The target is phosphoserine phosphatase.

Target sequence: MKIKLIFFDMEGTLFRKACRDSKGNTAPSAWTLLAEHLGPKACEEEDYTKDKWNNSEYSGYVEWMEDTIKIFQKYGLDKKFFDKVMNSIEYHPGVKESFEELRKKGYKTALISGGFKAQADRALKDLRISHAFAACEFLWDDKEKLVHWNLLPCDYEGKLDFMKLIMKEHGLRKDECAFVGDGINDIPFAKAVGLSIAFNGAPELQKASTHSINQEEGKEDFRAVLKFL

Starting minibinder sequence: SEELIRAQRKIVEELKKIKKRIKEIVKKGPTEEFKKNGGKILEEYDKRIDALGDEAFKNGMNEEIYELLATVYYLSNLSKDILAQ

Structure prediction before any mutation:
Amino acid sequence: MKIKLIFFDMEGTLFRKACRDSKGNTAPSAWTLLAEHLGPKACEEEDYTKDKWNNSEYSGYVEWMEDTIKIFQKYGLDKKFFDKVMNSIEYHPGVKESFEELRKKGYKTALISGGFKAQADRALKDLRISHAFAACEFLWDDKEKLVHWNLLPCDYEGKLDFMKLIMKEHGLRKDECAFVGDGINDIPFAKAVGLSIAFNGAPELQKASTHSINQEEGKEDFRAVLKFL
Amino acid sequence: SEELIRAQRKIVEELKKIKKRIKEIVKKGPTEEFKKNGGKILEEYDKRIDALGDEAFKNGMNEEIYELLATVYYLSNLSKDILAQ
């Protein structure tokens, strides 16, 4: 079957996992990077939310996010620092070039992420993505303090509800869709499409995917994805 | 057009009502009433959500409707998992 639409995860797939804190240390995600910036107590509390998630103590991804956001608010997250983090995260080498090639080949592209809308909006603009959904949008007051947030359940199984709506809009079957990701949170997505590519992904995701790309850390190049499209 | 915006707002309001009702079911957990009638109730919601989705795709989709549709489907599926326990 001919692939017509490609879904992408965001962090670790389009963007490097090598987000840096103020000391230059690598952070595993933007959520954790924000906690690390706010200090060791914020990190400790954020780690505890991960333990609760792993112990199934949240009813869903939205509730996990709410606890984490309350930590950020407690420790004084402001818009200036948030924007700095969002703007500091780099694409993997070859991402922009790859999206130019995907457009030339006539693919539609979509991004569904458990991350931040600010980062997804950057990718949408830079890469000319057709659809982008992200789990968390922050709303700031005139003093740039965090006052509200909009949360979507677009991670783990929740990504599938967004996938199905996009497929319905374009009249697509699952065998006309592809997925590219790296984390265990994307195993449900990898199983739901006709072609899935684990991009330097967790072993469990590779097992659930059609293809796997494994590159040396620090030498990742997204163009390897094009071999399968 | 004003007709399109009015139709979209009506879809948004109906989806918000469904979202609120299903969230109450999830929050309360599997009550005896829900155990008895939950399957039919969720099936009726799914049909209504599907109809609102079809109307939106036909008459004008927007980002808010996309997000609401995905959220209510997610909540409906979560409620079905609760019912199956």
């Amino acid at each position: 079957m001919k692939i017509k639409l490609i879904f992408f995860d965001m962090e670790g797939t389009l963007f490097r996992k090598a987000c840096r804190d103020s000391k230059g240390n690598t952070a595993p995600s933007a959520w954790t990077l924000l906690a690390e910036h706010l200090g060791p107590k914020a990190c400790e509390e954020e780690d505890y939310t991960k333990d609760k998630w792993n112990n199934s103590e949240y009813s869903g991804y939205v509730e996990w996010m709410e606890d984490t956001i309350k930590i950020f608010q407690k420790y004084g997250l402001d818009k200036k620092f948030f924007d700095k983090v969002m703007n500091s995260i780099e694409y993997h080498p070859g991402v922009k070039e790859s999206f130019e090639e995907l457009r030339k080949k006539g693919y539609k592209t979509a991004l569904i992420s458990g991350g931040f809308k600010a980062q997804a909006d950057r990718a949408l603009k830079d890469l000319r993505i057709s659809h982008a959904f992200a789990a968390c949008e922050f709303l700031w007051d005139d003093k740039e303090k965090l006052v509200h947030w909009n949360l979507l359940p677009c991670d783990y199984e929740g990504k599938l509800d967004f996938m199905k709506l996009i497929m319905k809009e374009h009249g697509l079957r699952k065998d006309e869709c592809a997925f590219v990701g790296d984390g265990i949170n994307d195993i449900p997505f990898a199983k739901a499409v006709g072609l899935s590519i684990a991009f330097n992904g967790a072993p469990e995701l590779q097992k659930a995917s059609t293809h796997s790309i494994n590159q040396e850390e620090g030498k990742e190049d997204f163009r390897a994805v094009l071999k399968f499209l | 057009s004003e007709e399109l915006i009015r139709a979209q707002r009506k879809i948004v309001e109906e989806l918000k009502k469904i979202k609120k009702r299903i969230k109450e079911i999830v929050k309360k957990g599997p009550t005896e009433e829900f155990k008895k009638n939950g399957g039919k109730i969720l099936e009726e919601y799914d049909k209504r959500i599907d109809a609102l989705g079809d109307e939106a795709f036909k008459n004008g989709m927007n980002e808010e409707i996309y997000e609401l549709l995905a959220t209510v489907y997610y909540l409906s599926n979560l409620s079905k998992d609760i019912l199956a326990q």

Every structure here is predicted, and every binding outcome is inferred from those structures rather than measured.

## Candidate 1: N77I

Problem. Binder N77, on helix 3, only grazes target D161. Would the N77I variant be expected to bind less well than the template (the best design so far, here the starting sequence)?

Solution. Yes, much weaker binding is predicted, and N77 stays. No reliable bound structure emerges, so contacts cannot explain the loss. Possibly a branched hydrocarbon is a poor neighbour for a carboxylate that prefers water or polar partners.

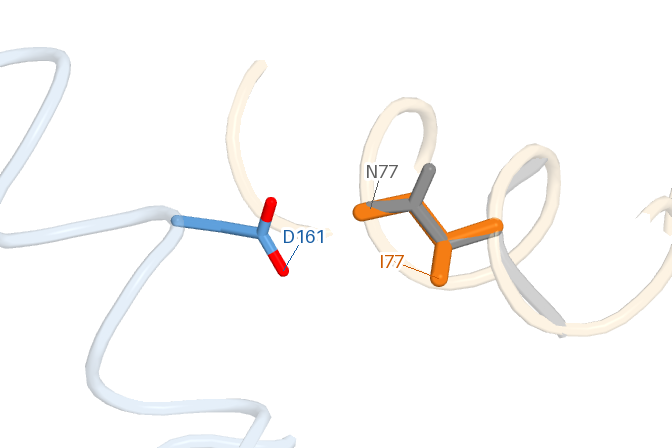
N77I overlaid on the template's pose beside target D161, with the old side chain gray, the new one orange and the target blue. The close-ups each come from a single predicted structure, whose polar contacts are dashed; some don't hold up in repeat predictions, and the text doesn't count them.

## Candidate 2: G53E

Problem. Binder G53, on helix 2, has no side chain and scarcely meets target K168. Assess whether the G53E variant is likely to gain or lose predicted affinity.

Solution. It is predicted to gain affinity, and G53E enters the template. E53 lies against target L165 and forms a salt bridge with K168, which suggests that both its hydrocarbon stem and its charged tip help. Elsewhere, binder Y74 gains packing against target G60 and V62 and a hydrogen bond to target E63, while binder Y66 loses its packing against target E169.

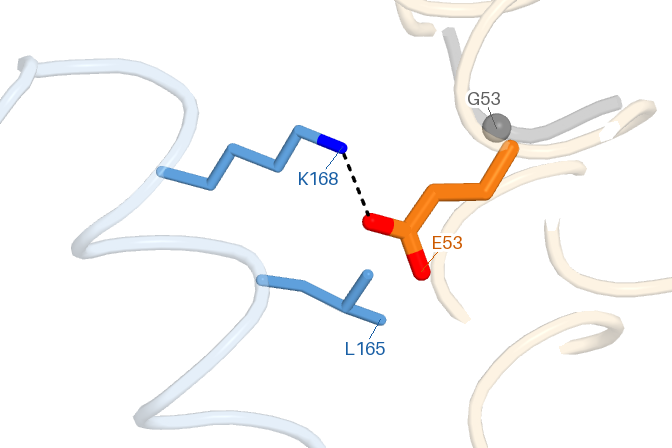
G53E with target L165 and K168.

## Candidate 3: Y74L

Problem. Binder Y74, on helix 3, rests against target G60, V62 and P153, and hydrogen-bonds to the target's E63 and Y61 backbone. Quick sanity check on Y74L: gain, loss, or wash?

Solution. A large predicted loss, so Y74 stays. The candidate cannot be placed on the target with confidence. Leucine is shorter than tyrosine and its side chain cannot form hydrogen bonds, so it probably fails to span this partly polar patch.

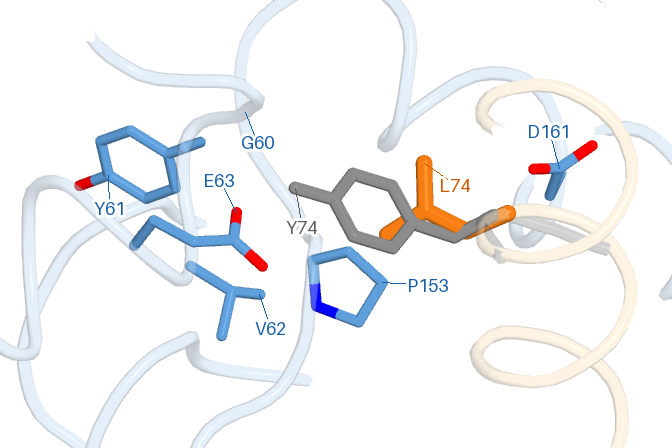
Y74L overlaid on the template's pose, with target G60, Y61, V62, E63 and P153.

## Candidate 4: L78Y

Problem. Binder L78, on helix 3, sits against S59 in a target loop. Is predicted binding gained or reduced with L78Y?

Solution. Predicted binding is greatly reduced, and the template keeps L78. With no trustworthy complex to inspect, the cause is uncertain. The longer, rigid ring may not fit where leucine meets the loop.

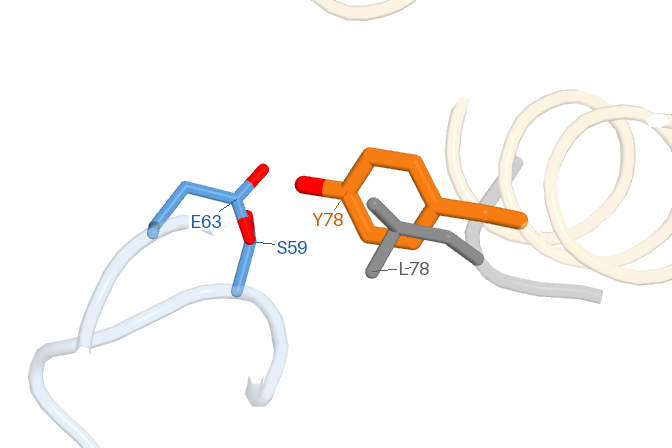
L78Y with target S59 and E63.

## Candidate 5: F57L

Problem. Binder F57, on helix 2, covers L165, K168 and E169 on a target helix. Does F57L give this binder better computed affinity than the template has?

Solution. No, far poorer affinity is predicted, and F57 remains. The candidate finds no convincing position on the target. Leucine preserves hydrophobic character, so the loss suggests a need for the ring's reach and broad face.

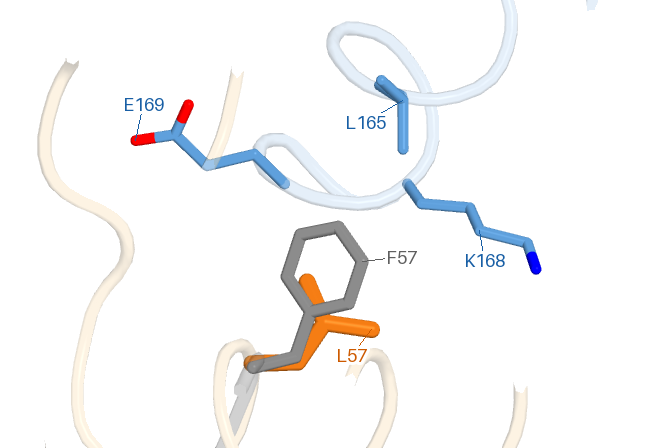
F57L with target L165, K168 and E169.

## Candidate 6: F57A

Problem. F57A trades the same binder ring, lying across target L165, K168 and E169, for a methyl group. Would this variant be expected to show weaker binding than the template?

Solution. Yes, far weaker binding is expected, again without a dependable bound structure. Both smaller side chains fare badly, consistent with phenylalanine burying target L165 and the hydrocarbon portions of K168 and E169. The template keeps F57.

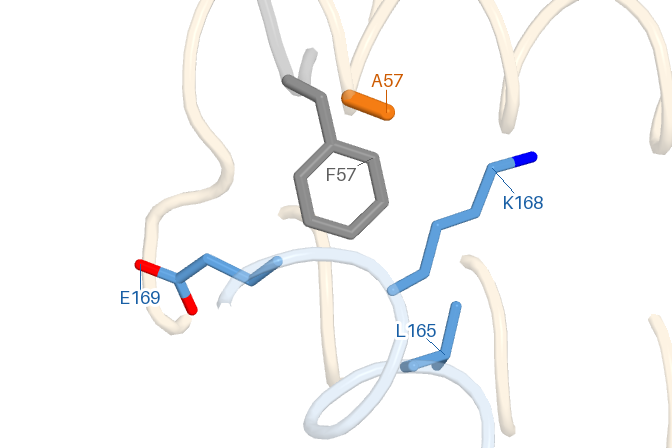
F57A with target L165, K168 and E169.

## Candidate 7: E53W

Problem. Binder E53 leans on target L165 and pairs with target K168. Assess whether the E53W variant is likely to gain or lose modelled affinity.

Solution. It is predicted to lose a great deal, so E53 is retained. The candidate's placement on the target is uncertain. Tryptophan cannot make the salt bridge, and its bulk may crowd a site that accommodates glycine or a slender glutamate.

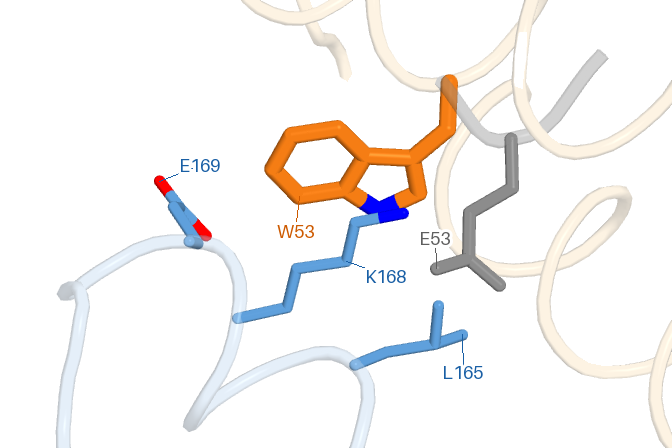
E53W with target L165, K168 and E169.

## Candidate 8: L69D

Problem. Binder L69, on helix 3, makes a hydrophobic contact with target L165. A quick check on L69D: gain, loss, or wash?

Solution. A steep loss in computed binding, with no credible bound arrangement, and L69 stays. A plausible cause is the cost of stripping water from a short, charged side chain beside target L165, which offers no compensating charge.

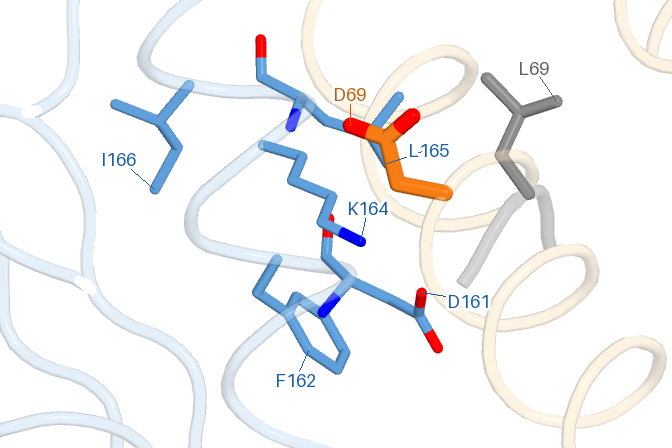
L69D overlaid on the template's pose, with target D161, F162, K164, L165 and I166.

## Candidate 9: Y66H

Problem. Binder Y66, on helix 3, nestles among target F133, L165 and I166 and hydrogen-bonds to target E169. Is predicted binding gained or reduced with Y66H?

Solution. Modelled binding is sharply reduced, so Y66 is kept. No well-defined complex results. Histidine is aromatic and can donate a hydrogen bond, but it is probably too small and polar to fill this hydrophobic patch while reaching E169.

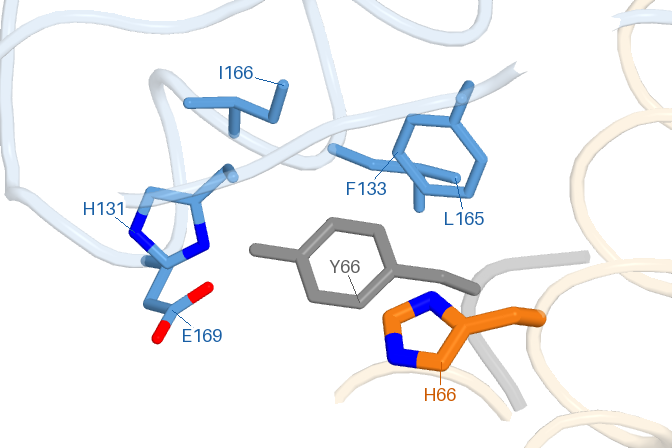
Y66H with target H131, F133, L165, I166 and E169.

## Candidate 10: E63Q

Problem. In the template, binder E63 on helix 3 only brushes target K117, A132 and F133. Does E63Q give this binder better modelled affinity than the template has?

Solution. Yes, much better affinity is predicted, and E63Q joins G53E in the template. Q63 hydrogen-bonds to the backbone of target A132 and rests on F133, while binder Y66 regains its packing against target E169. Unlike a carboxylate, an amide can donate a hydrogen bond to a backbone carbonyl, and it is cheaper to bury beside an aromatic ring. Both properties probably suit this target strand.

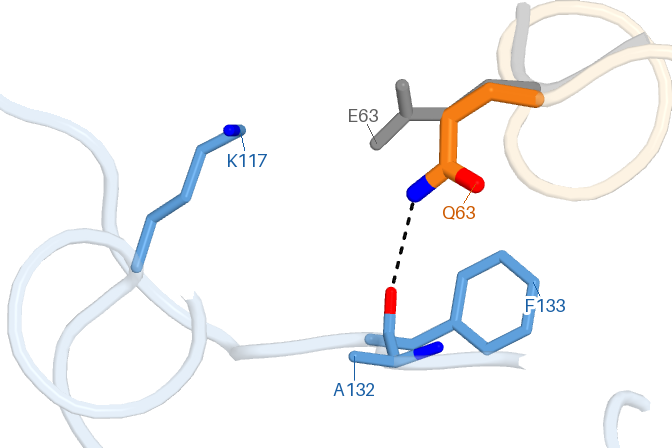
Binder edit E63Q with target K117, A132 and F133.

## Candidate 11: Y66L

Problem. Binder Y66 now contacts target H131, F133, L165, I166 and E169, keeping its hydrogen bond to E169. Would the Y66L variant be expected to bind less well than the template?

Solution. Yes, much weaker binding is predicted, and the template is unchanged. The prediction settles on no clear binding mode. Hydrophobicity alone seems insufficient here, as leucine lacks both the flat ring and the hydroxyl.

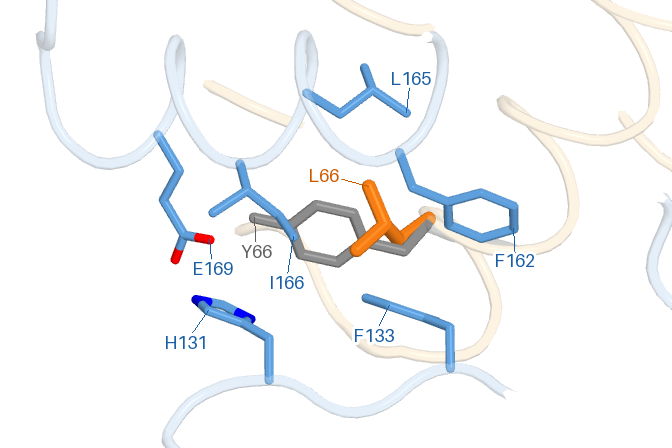
Y66L overlaid on the template's pose, with target H131, F133, F162, L165, I166 and E169.

## Candidate 12: Y74F

Problem. In the current template, binder Y74 lies against target P153. Assess whether Y74F, which removes only the hydroxyl, is likely to gain or lose predicted affinity.

Solution. It is expected to lose heavily, so Y74 stays. The candidate has no reliable placement, and the P153 contact does not explain why, since phenylalanine keeps the ring. The hydrogen bonds to target Y61 and E63 seen in the previous template hint that the hydroxyl matters, although they do not appear in every model.

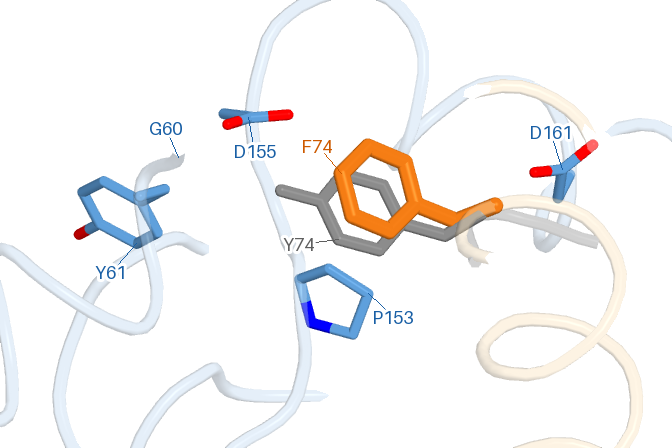
Y74F overlaid on the template's pose, with target G60, Y61, P153, D155 and D161.

## Candidate 13: D54W

Problem. Binder D54, on helix 2, forms a salt bridge with target K168. Quick sanity check on D54W: gain, loss, or wash?

Solution. A large loss is expected, and D54 is retained. The modelled complex is too uncertain to read. The edit removes a negative charge near the lysine and adds a bulky ring, and either change could be responsible.

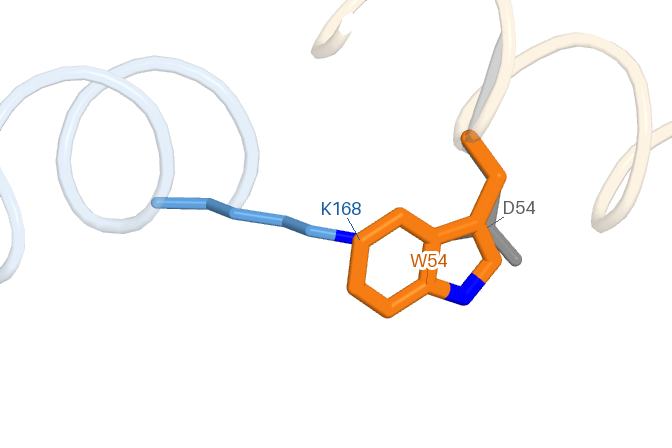
D54W overlaid on the template's pose, with target K168.

## Candidate 14: L69Q

Problem. Binder L69 still rests against target L165. Is computed binding gained or reduced with L69Q?

Solution. Neither; predicted binding is about the same, and the template keeps L69. Q69 maintains the contact with L165, and binder A70 picks up packing against target D161. Set beside L69D, this suggests that the position accepts a neutral polar residue with enough hydrocarbon to meet L165, whereas aspartate's charge or shortness is costly.

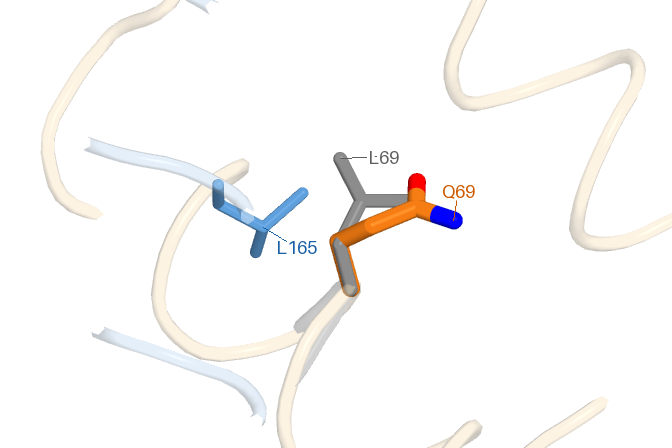
L69Q with target L165.

## Candidate 15: A70G

Problem. Binder A70, on helix 3, sits against target F162. Does A70G give this binder better computed affinity than the template has?

Solution. No, about equal affinity is predicted, and the edit is not carried forward. G70 makes only glancing contact with target D161, F162 and L165. The alanine methyl apparently contributes little, since removing it has no clear cost.

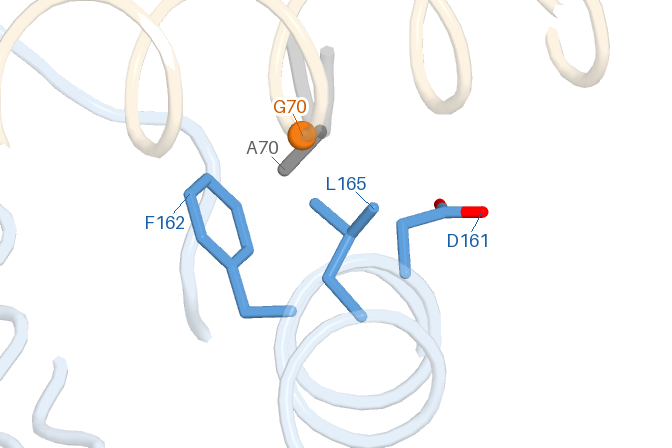
A70G with target D161, F162 and L165.

## Candidate 16: E53D

Problem. Binder E53 lies along target L165 and forms a salt bridge with target K168. E53D keeps the charge on a side chain one carbon shorter. Would this variant be expected to show weaker binding than the template?

Solution. Yes, far weaker binding is predicted, with no secure placement, so E53 stays. Aspartate may fall short of K168 and leave its charge near hydrophobic L165. It also favors helices less than glutamate does.

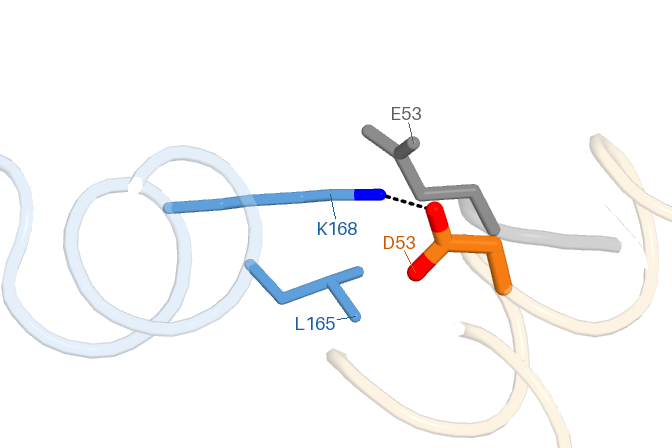
E53D with target L165 and K168.

## Candidate 17: Y66W

Problem. Binder Y66 fits against target H131, F133, L165, I166 and E169, with a hydrogen bond to E169. Assess whether the Y66W variant is likely to gain or lose modelled affinity.

Solution. It is predicted to lose much affinity, and Y66 remains. W66 touches the same target residues, and binder A70 gains contact with target D161, but the hydrogen bond to E169 disappears. Together with Y66H and Y66L, this suggests that the site needs tyrosine's particular combination of ring size and hydroxyl position.

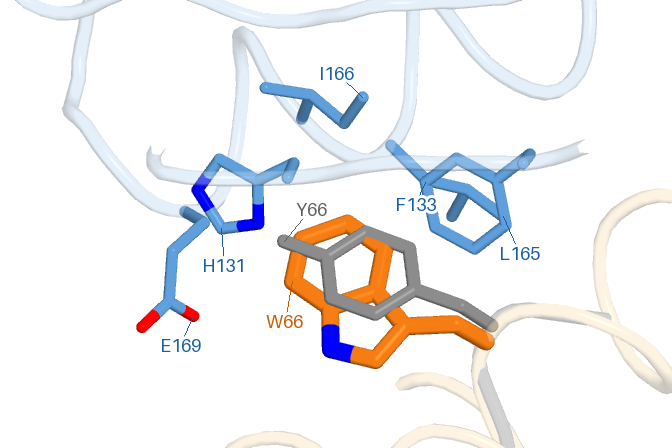
Y66W with target H131, F133, L165, I166 and E169.

## Candidate 18: A70V

Problem. Binder A70 meets target F162, and valine adds two methyl groups to the binder's side chain. A quick check on A70V: gain, loss, or wash?

Solution. A predicted gain, and A70V enters the template. V70 keeps the contact with target F162 and also reaches P153, G158 and D161. Valine probably fills a hollow that alanine leaves mostly empty, which would also explain why glycine and alanine fare alike.

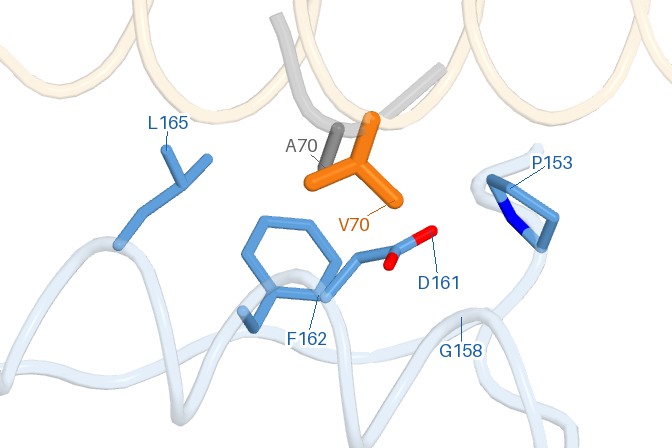
A70V with target P153, G158, D161, F162 and L165.

## The best design

The best design overall is candidate 18, which carries G53E, E63Q and A70V. Its interface is modelled with confidence, and it is predicted to bind far better than the starting design.

Final sequence: SEELIRAQRKIVEELKKIKKRIKEIVKKGPTEEFKKNGGKILEEYDKRIDALEDEAFKNGMNQEIYELLVTVYYLSNLSKDILAQ

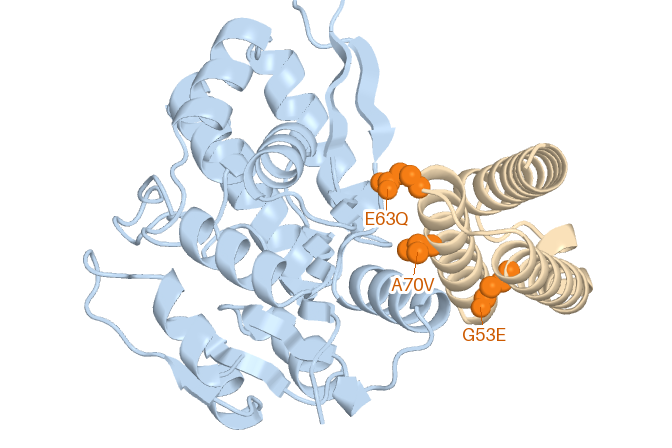
The whole final complex, with the target pale blue, the binder pale orange and the side chains that differ from the start as orange spheres.

## What this target wants from a binder

The predictions favor a binder that covers the hydrophobic surface around target F133, F162, L165 and I166 and meets the polar groups at its rim. On binder helix 3, they favor tyrosine at 66, where it packs into that surface and bonds to target E169, and at 74, where the final model has it touching target G60, V62 and P153 and bonding to target E63 and the Y61 and V62 backbone. They also favor a neutral amide at binder position 63, facing the target's A132 backbone, and valine at 70, beside target F162. Binder position 69 accepts leucine or glutamine.

On binder helix 2, the predictions favor phenylalanine at 57 and glutamate at 53, both meeting target L165 and K168. Aspartate is preferred to tryptophan at 54, although its salt bridge is absent from the final model.

The predictions argue against exchanging binder Y66 or Y74 even for a similar aromatic, shrinking F57, placing aspartate at 53 or 69, adding bulky rings at 53, 54 or 78, and replacing polar N77 with isoleucine.